# Fitting a nanobody to a pentatricopeptide repeat protein

A glycine, the only residue without a side chain, sits in a helix at this binding site, among hydrophobic and acidic neighbors. The target is a pentatricopeptide repeat-containing protein from cotton (Gossypium), and the binder is a nanobody. All structures and binding effects here are computed predictions, not experimental findings.

Target sequence: MFRHTFHSYSAMSHFLIAHNMFPQARFLLNFVVSRKGKGSASSVWALVLETKGTHQCNFVFDSLMIAYIDLGFFFFSDAIQCFGLVRNHKLRVPFRGCQYLLDRMMKISSLIVSLGFYMEILEYGFPPNMYSFNILMNKLCREDLIKDVQIVFDEIERRGLNASIVSFNTFFQQIL

Starting nanobody, numbered sequentially along its chain: EVQLVESGGGLVQAGGSLRLSCVASGITLGGKFLAWYRQPPGNERDWVATIFRRLRLYADSVKGRFTVSRDNAKNTLYLQMNSLEPEDTATYYCWDFANNIWGQGTLVTVSS

Predicted complex (target, then binder):
């Protein structure tokens, strides 16, 4: 019974997204991922790609990532794997999914995992922004990497983020 | 198939040095976010060092003693460990973040 439902829910999710019905698509994707469980990213991702028909895949992988993230911290690795599959298939960057995961990681994941994700999505074309940068810098400061803030800042700036001198000095003075 | 294989572990006296290697197959390591972790006996894995492009980060406990590097031609990640202490005794793992792939580990034992 659930196997037919998975295929149908995946196919319907593409239709719903094409009609801007994102909450409804996420409900169907959440059902699929919750029943498939941890470690299912590869198979669900393949199912979603297989069932796209003539639809564009522009936002479905954002919704799939969010569905995993909403299941909680235990499923963040599945969301990261979904991003990796999008990257490996050279599909459009799932900006909303990436930002949603990054926001959640900054609260509860280790600094190195959060940094790894941020650097990898920047490499694939996630646009740098001051919001994500400031949250990451604050996390660096709180997790005993204060002396490395400048090095991380320089690497991110090289990718086209022009953090204002005021923002940087404010963080530096608050930490020191 | 993607694999990471660590080597270079062994027994060394305190104050000594070792260089660990992590050879990748099935992926190219260049430009990737890579890390070294270590698992002391009976403990959880602890982060040691990270390399990404020009970025080099180290845990406070190893700063100034350990150096992470990468040789893209050999598709190999390195960890140079100097001034080793008994507290550095652990199984060392390399980690590829994007693919969530770990090596099998290489044991380093530092005797007093």
């Amino acid at each position: 019974m659930f196997r037919h439902t998975f295929h149908s829910y995946s196919a319907m999710s593409h239709f719903l997204i094409a009609h801007n019905m994102f909450p409804q698509a996420r409900f169907l994707l959440n059902f699929v991922v919750s029943r498939k469980g941890k470690g299912s990213a590869s198979s669900v991702w393949a199912l979603v790609l297989e069932t796209k028909g003539t639809h564009q895949c522009n936002f479905v992988f954002d919704s799939l990532m969010i569905a995993y993230i909403d299941l909680g911290f235990f499923f963040f690795s599945d969301a990261i794997q979904c991003f990796g599959l999008v990257r490996n298939h050279k599909l459009r960057v799932p900006f909303r999914g990436c930002q949603y995961l990054l926001d959640r990681m900054m609260k509860i994941s280790s600094l190195i995992v959060s940094l790894g994700f941020y650097m990898e999505i920047l490499e694939y074309g996630f646009p740098p922004n001051m919001y994500s940068f400031n949250i990451l810098m604050n996390k660096l400061c709180r997790e005993d990497l204060i002396k490395d803030v400048q090095i991380v800042f320089d690497e991110i700036e090289r990718r086209g983020l022009n953090a204002s001198i005021v923002s940087f000095n404010t963080f530096f003075q608050q930490i020191l | 198939e993607v694999q990471l294989v660590e080597s270079g572990g062994g027994l060394v006296q305190a104050g000594g040095s070792l260089r660990l290697s992590c050879v990748a197959s099935g992926i190219t390591l260049g430009g990737k976010f890579l890390a070294w972790y270590r698992q002391p006996p009976g403990n959880e894995r602890d982060w040691v060092a990270t390399i990404f492009r020009r970025l080099r980060l180290y845990a406070d406990s190893v700063k100034g003693r350990f150096t992470v590097s990468r040789d893209n031609a050999k598709n190999t990640l390195y960890l140079q460990m100097n001034s080793l202490e008994p507290e550095d005794t652990a199984t060392y793992y390399c980690w590829d973040f994007a693919n969530n792939i770990w090596g099998q580990g290489t044991l380093v034992t530092v005797s007093s």

That glycine is target Gly116, and binder Phe33 (CDR1) and Phe97 (CDR3) both rest against it. Each round mutates the best design so far.

## Round 1

Problem: In the binder's CDR2, Thr50 grazes target Ile112, and Arg54 lies against the similarly charged target Arg158. Are Thr50Phe and Arg54Gln tolerated without loss of predicted affinity?

Solution: No, predicted affinity drops sharply, and no reliable pose emerges. The bulky phenylalanine may cost more than easing charge repulsion saves.

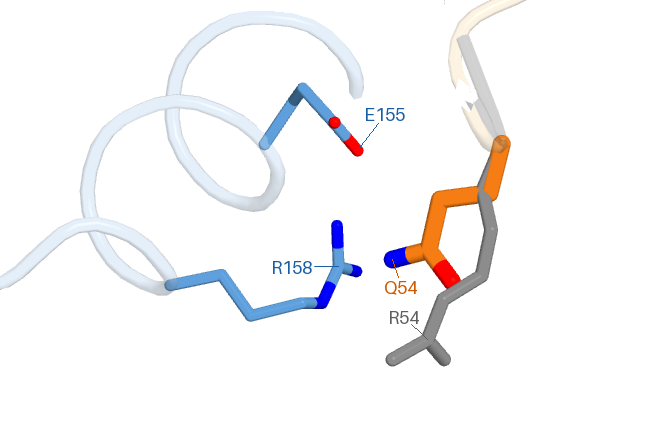
Arg54Gln overlaid on the earlier pose near target Glu155 and Arg158, with the old side chain gray, the new one orange and target residues blue. Each close-up shows one of several predicted models, with close polar atoms joined by dashes; a bond that most other predictions lack is treated as absent in the text.

## Round 2

Problem: Binder Arg53 forms a salt bridge with target Glu123, while binder Phe97 covers target Ile80, Val113, Gly116, Phe117 and Glu120. How does predicted affinity change with Arg53Asn and Phe97Asn?

Solution: It falls, and the binder's placement becomes uncertain. Asparagine supplies neither a charge nor a broad hydrophobic face, so either mutation could be responsible.

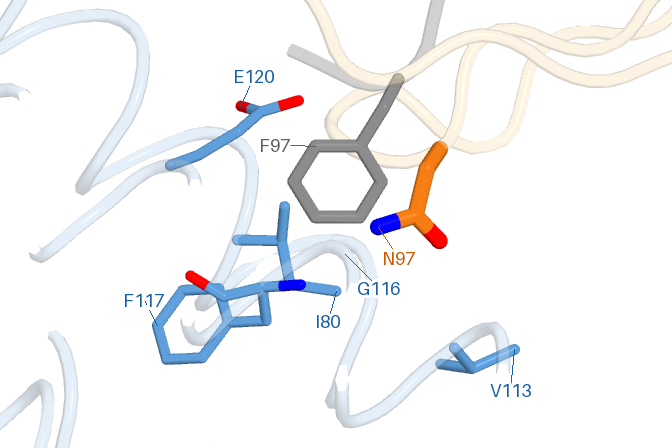
Phe97Asn beside target Ile80, Val113, Gly116 and Phe117.

## Round 3

Problem: Binder Phe52 in CDR2 contacts target Met119, Glu123 and Arg159, and binder Ala98 in CDR3 meets target Glu120. Is Phe52Gly with Ala98Lys a gain, a loss or neutral for predicted binding?

Solution: A large loss, with no dependable pose. Glycine probably leaves a gap and loosens the loop, and lysine may not fit.

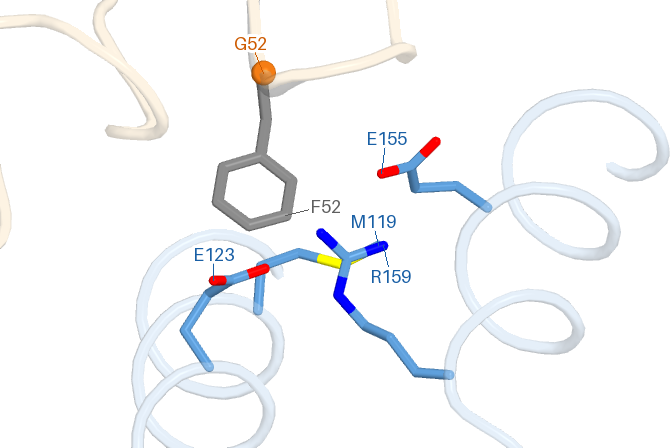
Phe52Gly overlaid on the earlier pose near target Met119, Glu123 and Arg159.

## Round 4

Problem: Binder Phe33 lies across target Ile112, Leu115, Gly116, Met119 and Glu120. Binder Arg54 meets target Arg158, and binder Leu55 meets target Ile151, Val152 and Glu155. Quick check on Phe33Leu, Arg54Phe and Leu55Asn: gain, loss or wash?

Solution: A heavy predicted loss, leaving the complex unresolved. Weakening two hydrophobic contacts at once is a plausible cause.

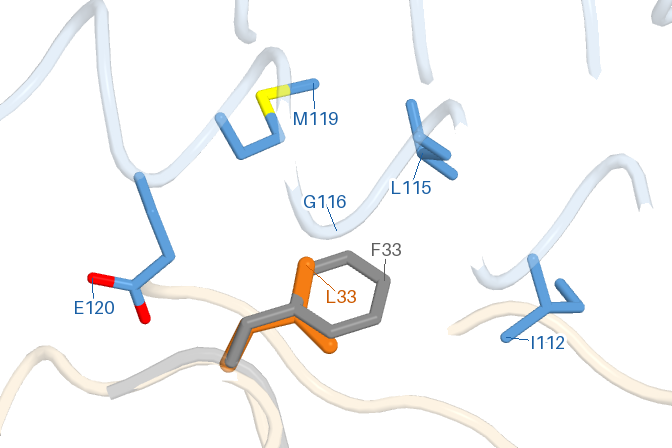
Phe33Leu overlaid on the earlier pose near target Ile112, Leu115 and Gly116.

## Round 5

Problem: Binder Phe33 and Phe52 share target Met119, and binder Arg53 pairs with target Glu123. What is the net effect of Phe33Tyr, Phe52Gly and Arg53Lys?

Solution: A large net loss in predicted binding, with no trustworthy pose, so the starting design stays. Suspicion falls on Phe52Gly, the least conservative mutation, though it is not tested alone.

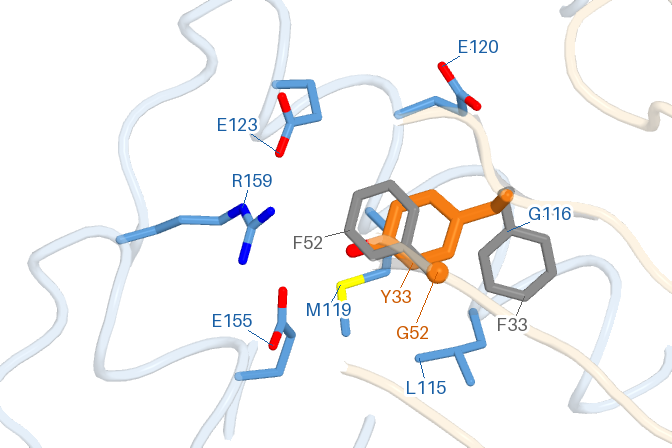
Phe33Tyr and Phe52Gly overlaid on the earlier pose near target Gly116, Met119 and Glu123.

## Round 6

Problem: Binder Lys32 in CDR1 only brushes target Glu120, as binder Thr50 does target Ile112. Are Lys32Tyr and Thr50Ser tolerated without loss of predicted affinity?

Solution: Yes, predicted affinity even improves, and both carry forward. Tyr32 rests against target Arg87 and Glu120 and hydrogen-bonds to target Asn88, while Ser50 remains marginal. The tyrosine is the likelier contributor, offering a flat ring for packing and a hydroxyl for bonding.

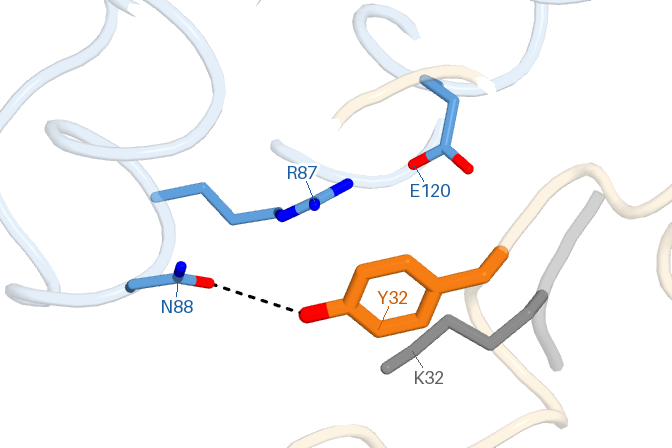
Lys32Tyr beside target Arg87, Asn88 and Glu120.

## Round 7

Problem: Binder Phe33 and Phe97 cover target Gly116 and its neighbors, and binder Leu55 touches target Ile151 and Val152. How does predicted affinity respond to Phe33Val, Leu55Tyr and Phe97Val?

Solution: It falls steeply, and no clear pose remains. Valines are probably too short to fill the space over the glycine, and tyrosine may crowd leucine's spot.

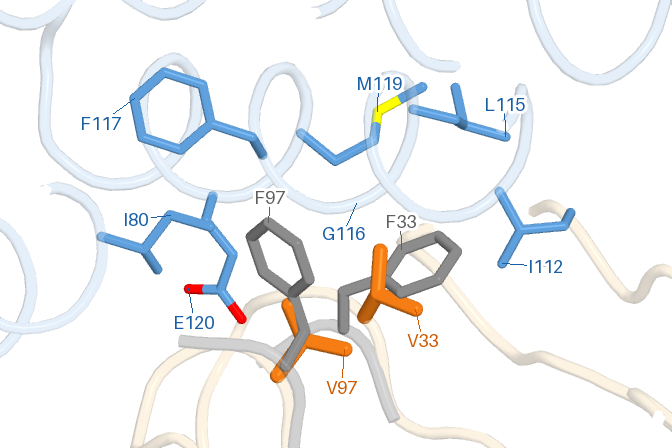
Phe33Val and Phe97Val overlaid on the earlier pose near target Ile80, Ile112 and Gly116.

## Round 8

Problem: Binder Gly31 in CDR1 skims target Glu120 and Glu123, while binder Arg56 in CDR2 makes no lasting contact. Do Gly31Arg and Arg56Pro count as gain, loss or neutral?

Solution: A large predicted loss, without a settled pose. The old contacts explain little, but removing glycine or adding proline could distort a loop.

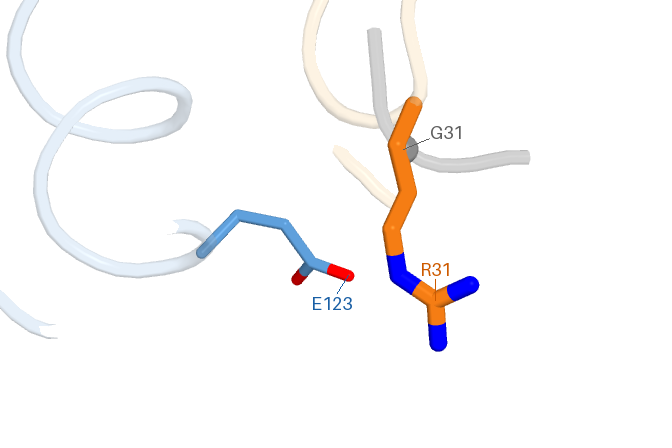
Gly31Arg overlaid on the earlier pose near target Glu123.

## Round 9

Problem: Binder Arg53 pairs with target Glu123 close to target Arg159, and binder Leu55 sits on target Ile151 and Val152. Arg53Pro with Leu55Phe: gain, loss or wash?

Solution: A severe predicted loss, and the binder cannot be placed reliably. Proline cannot keep the salt bridge and may bend CDR2, while phenylalanine may be too bulky.

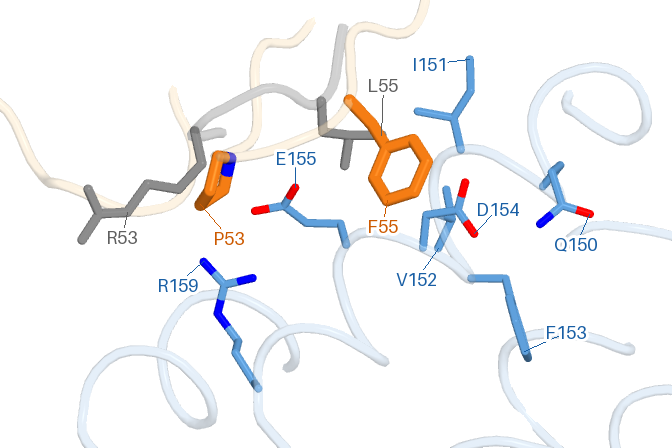
Leu55Phe and Arg53Pro overlaid on the earlier pose near target Ile151, Val152 and Arg159.

## Round 10

Problem: Binder Ile27 and Thr28 in CDR1 have no steady partners, and binder Ala98 lightly touches target Ile80, Gln81, Gly84, Arg87 and Glu120. What is the net effect of Ile27Leu, Thr28Ser and Ala98Ser?

Solution: A net gain in predicted binding, and all three are kept. Ser98 hydrogen-bonds to target Arg87 and Glu120, plausibly because its small hydroxyl can both accept and donate. Leu27 and Ser28 still make no steady contact, though they could help indirectly.

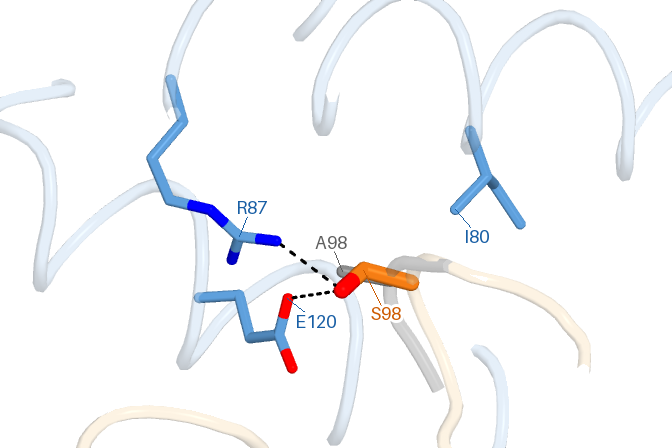
Ala98Ser beside target Ile80, Arg87 and Glu120.

## Round 11

Problem: Binder Tyr32 engages target Arg87 and Asn88, and binder Phe33 covers target Ile112, Leu115, Gly116 and Glu120. Does predicted affinity survive Tyr32Trp and Phe33Ser?

Solution: No, it drops greatly, with no convincing pose. Tryptophan lacks tyrosine's hydroxyl and serine lacks phenylalanine's hydrophobic surface, so both may contribute.

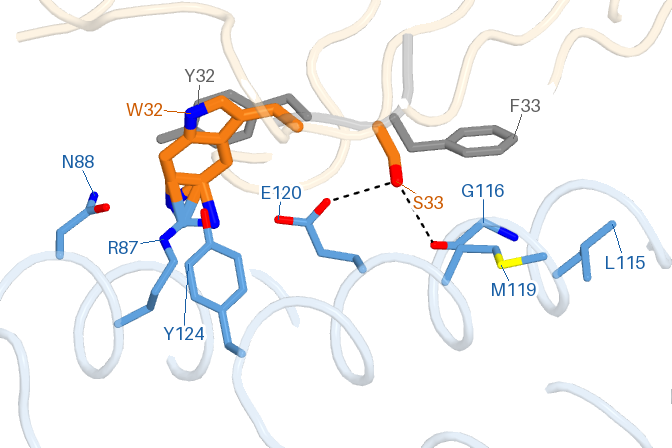
Phe33Ser and Tyr32Trp beside target Arg87, Asn88, Leu115 and Gly116.

## Round 12

Problem: Binder Phe52 leans on target Met119, Glu123 and Arg159, and binder Ser98 bonds to target Arg87 and Glu120. What happens to predicted affinity with Phe52Leu and Ser98Ala?

Solution: It falls a long way, and the pose is uncertain. Earlier designs hold a pose with Ala98, which hints that leucine is a poor substitute for the ring.

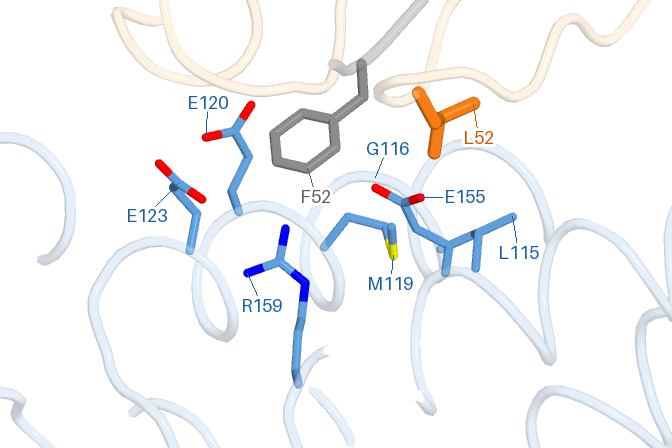
Phe52Leu beside target Met119, Glu123 and Arg159.

## Round 13

Problem: Binder Tyr32 contacts target Arg87 and Asn88, binder Arg56 has no steady partner, and binder Phe97 covers the patch around target Val113 and Phe117. Are Tyr32Lys, Arg56Leu and Phe97Asn a gain, a loss or neutral?

Solution: A large predicted loss, with no credible placement. Giving up two aromatic contacts is the likely reason, though their shares cannot be separated.

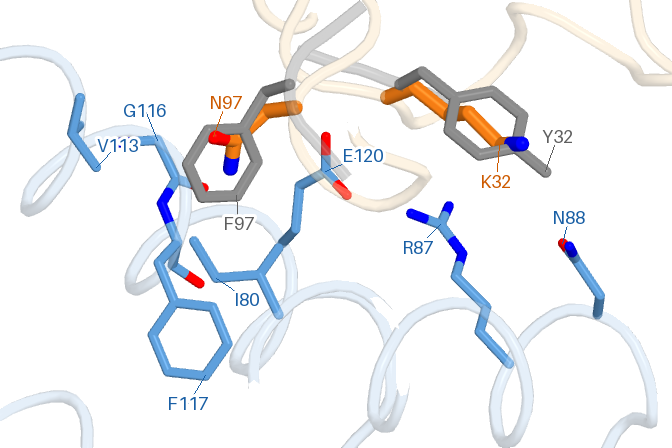
Phe97Asn and Tyr32Lys beside target Arg87, Asn88, Val113 and Phe117.

## Round 14

Problem: Binder Gly30 in CDR1 makes no consistent contact, and binder Asn99 in CDR3 just reaches target Asn88. Quick check on Gly30Ser and Asn99Arg: gain, loss or wash?

Solution: A predicted gain, and both join the best design so far. Ser30 grazes target Arg87, and Arg99 brushes target Gln81 and Asn88. Target Arg87 now hydrogen-bonds to the backbone of binder Gly31 instead of to binder Ser98. The light new contacts explain little, so a small loop adjustment may be responsible.

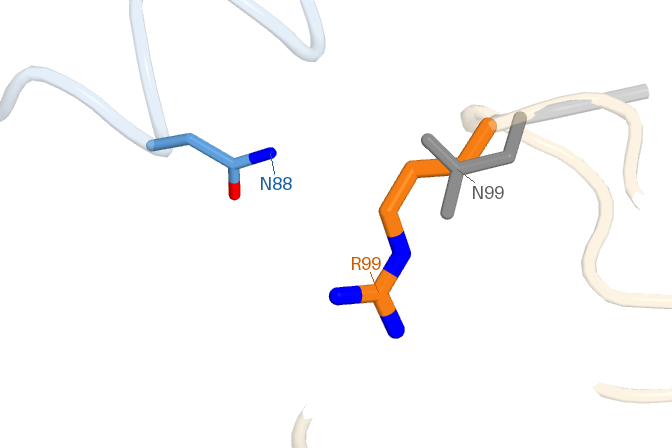
Asn99Arg beside target Asn88.

## Round 15

Problem: Binder Phe33 covers target Ile112, Leu115, Gly116 and Glu120. Binder Arg54 lies against target Arg158, and its backbone bonds to target Glu155. What is the net effect of Phe33Tyr and Arg54Ser?

Solution: A net loss in predicted binding, so neither is kept. Tyr33 retains target Gly116 and Glu120, including a backbone hydrogen bond to the latter, but loses Ile112 and Leu115, perhaps because its hydroxyl suits them poorly. Ser54 bonds to target Glu155 but gives up the Arg158 contact, which may also matter.

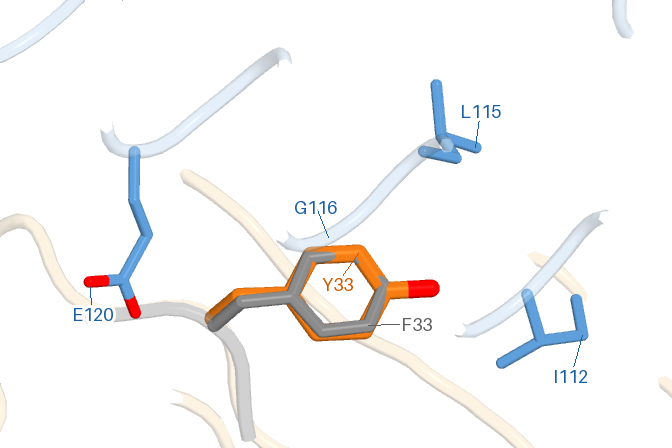
Phe33Tyr beside target Ile112, Leu115, Gly116 and Glu120.

## What this target wants

The best design overall comes from round 14 and carries Ile27Leu, Thr28Ser, Gly30Ser, Lys32Tyr, Thr50Ser, Ala98Ser and Asn99Arg. It is predicted to be far better than the start, with moderate confidence in its interface.

Final sequence: EVQLVESGGGLVQAGGSLRLSCVASGLSLSGYFLAWYRQPPGNERDWVASIFRRLRLYADSVKGRFTVSRDNAKNTLYLQMNSLEPEDTATYYCWDFSRNIWGQGTLVTVSS

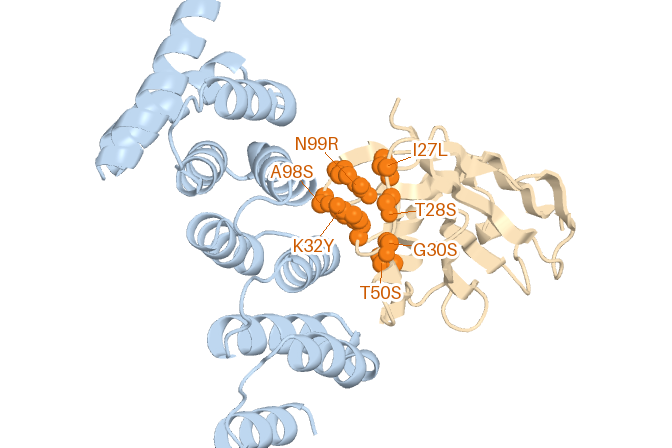
The final complex, with the target pale blue, the binder pale orange and side chains that differ from the start as orange spheres.

The predictions favor phenylalanines at binder positions 33 and 97 over target Gly116, a third at 52 against target Met119, and leucine at 55 on target Ile151 and Val152.

Around that core, they favor polar partners. Binder Tyr32, Ser98 and the Gly31 backbone hydrogen-bond to target Asn88, Glu120 and Arg87, respectively. Binder Arg53 and the untested framework Lys63 form salt bridges with target Glu123 and Asp148.

The predictions disfavor variants that shrink the core rings, make them more polar or put proline into CDR2. Because every round combines mutations, each preference at a single position remains an inference.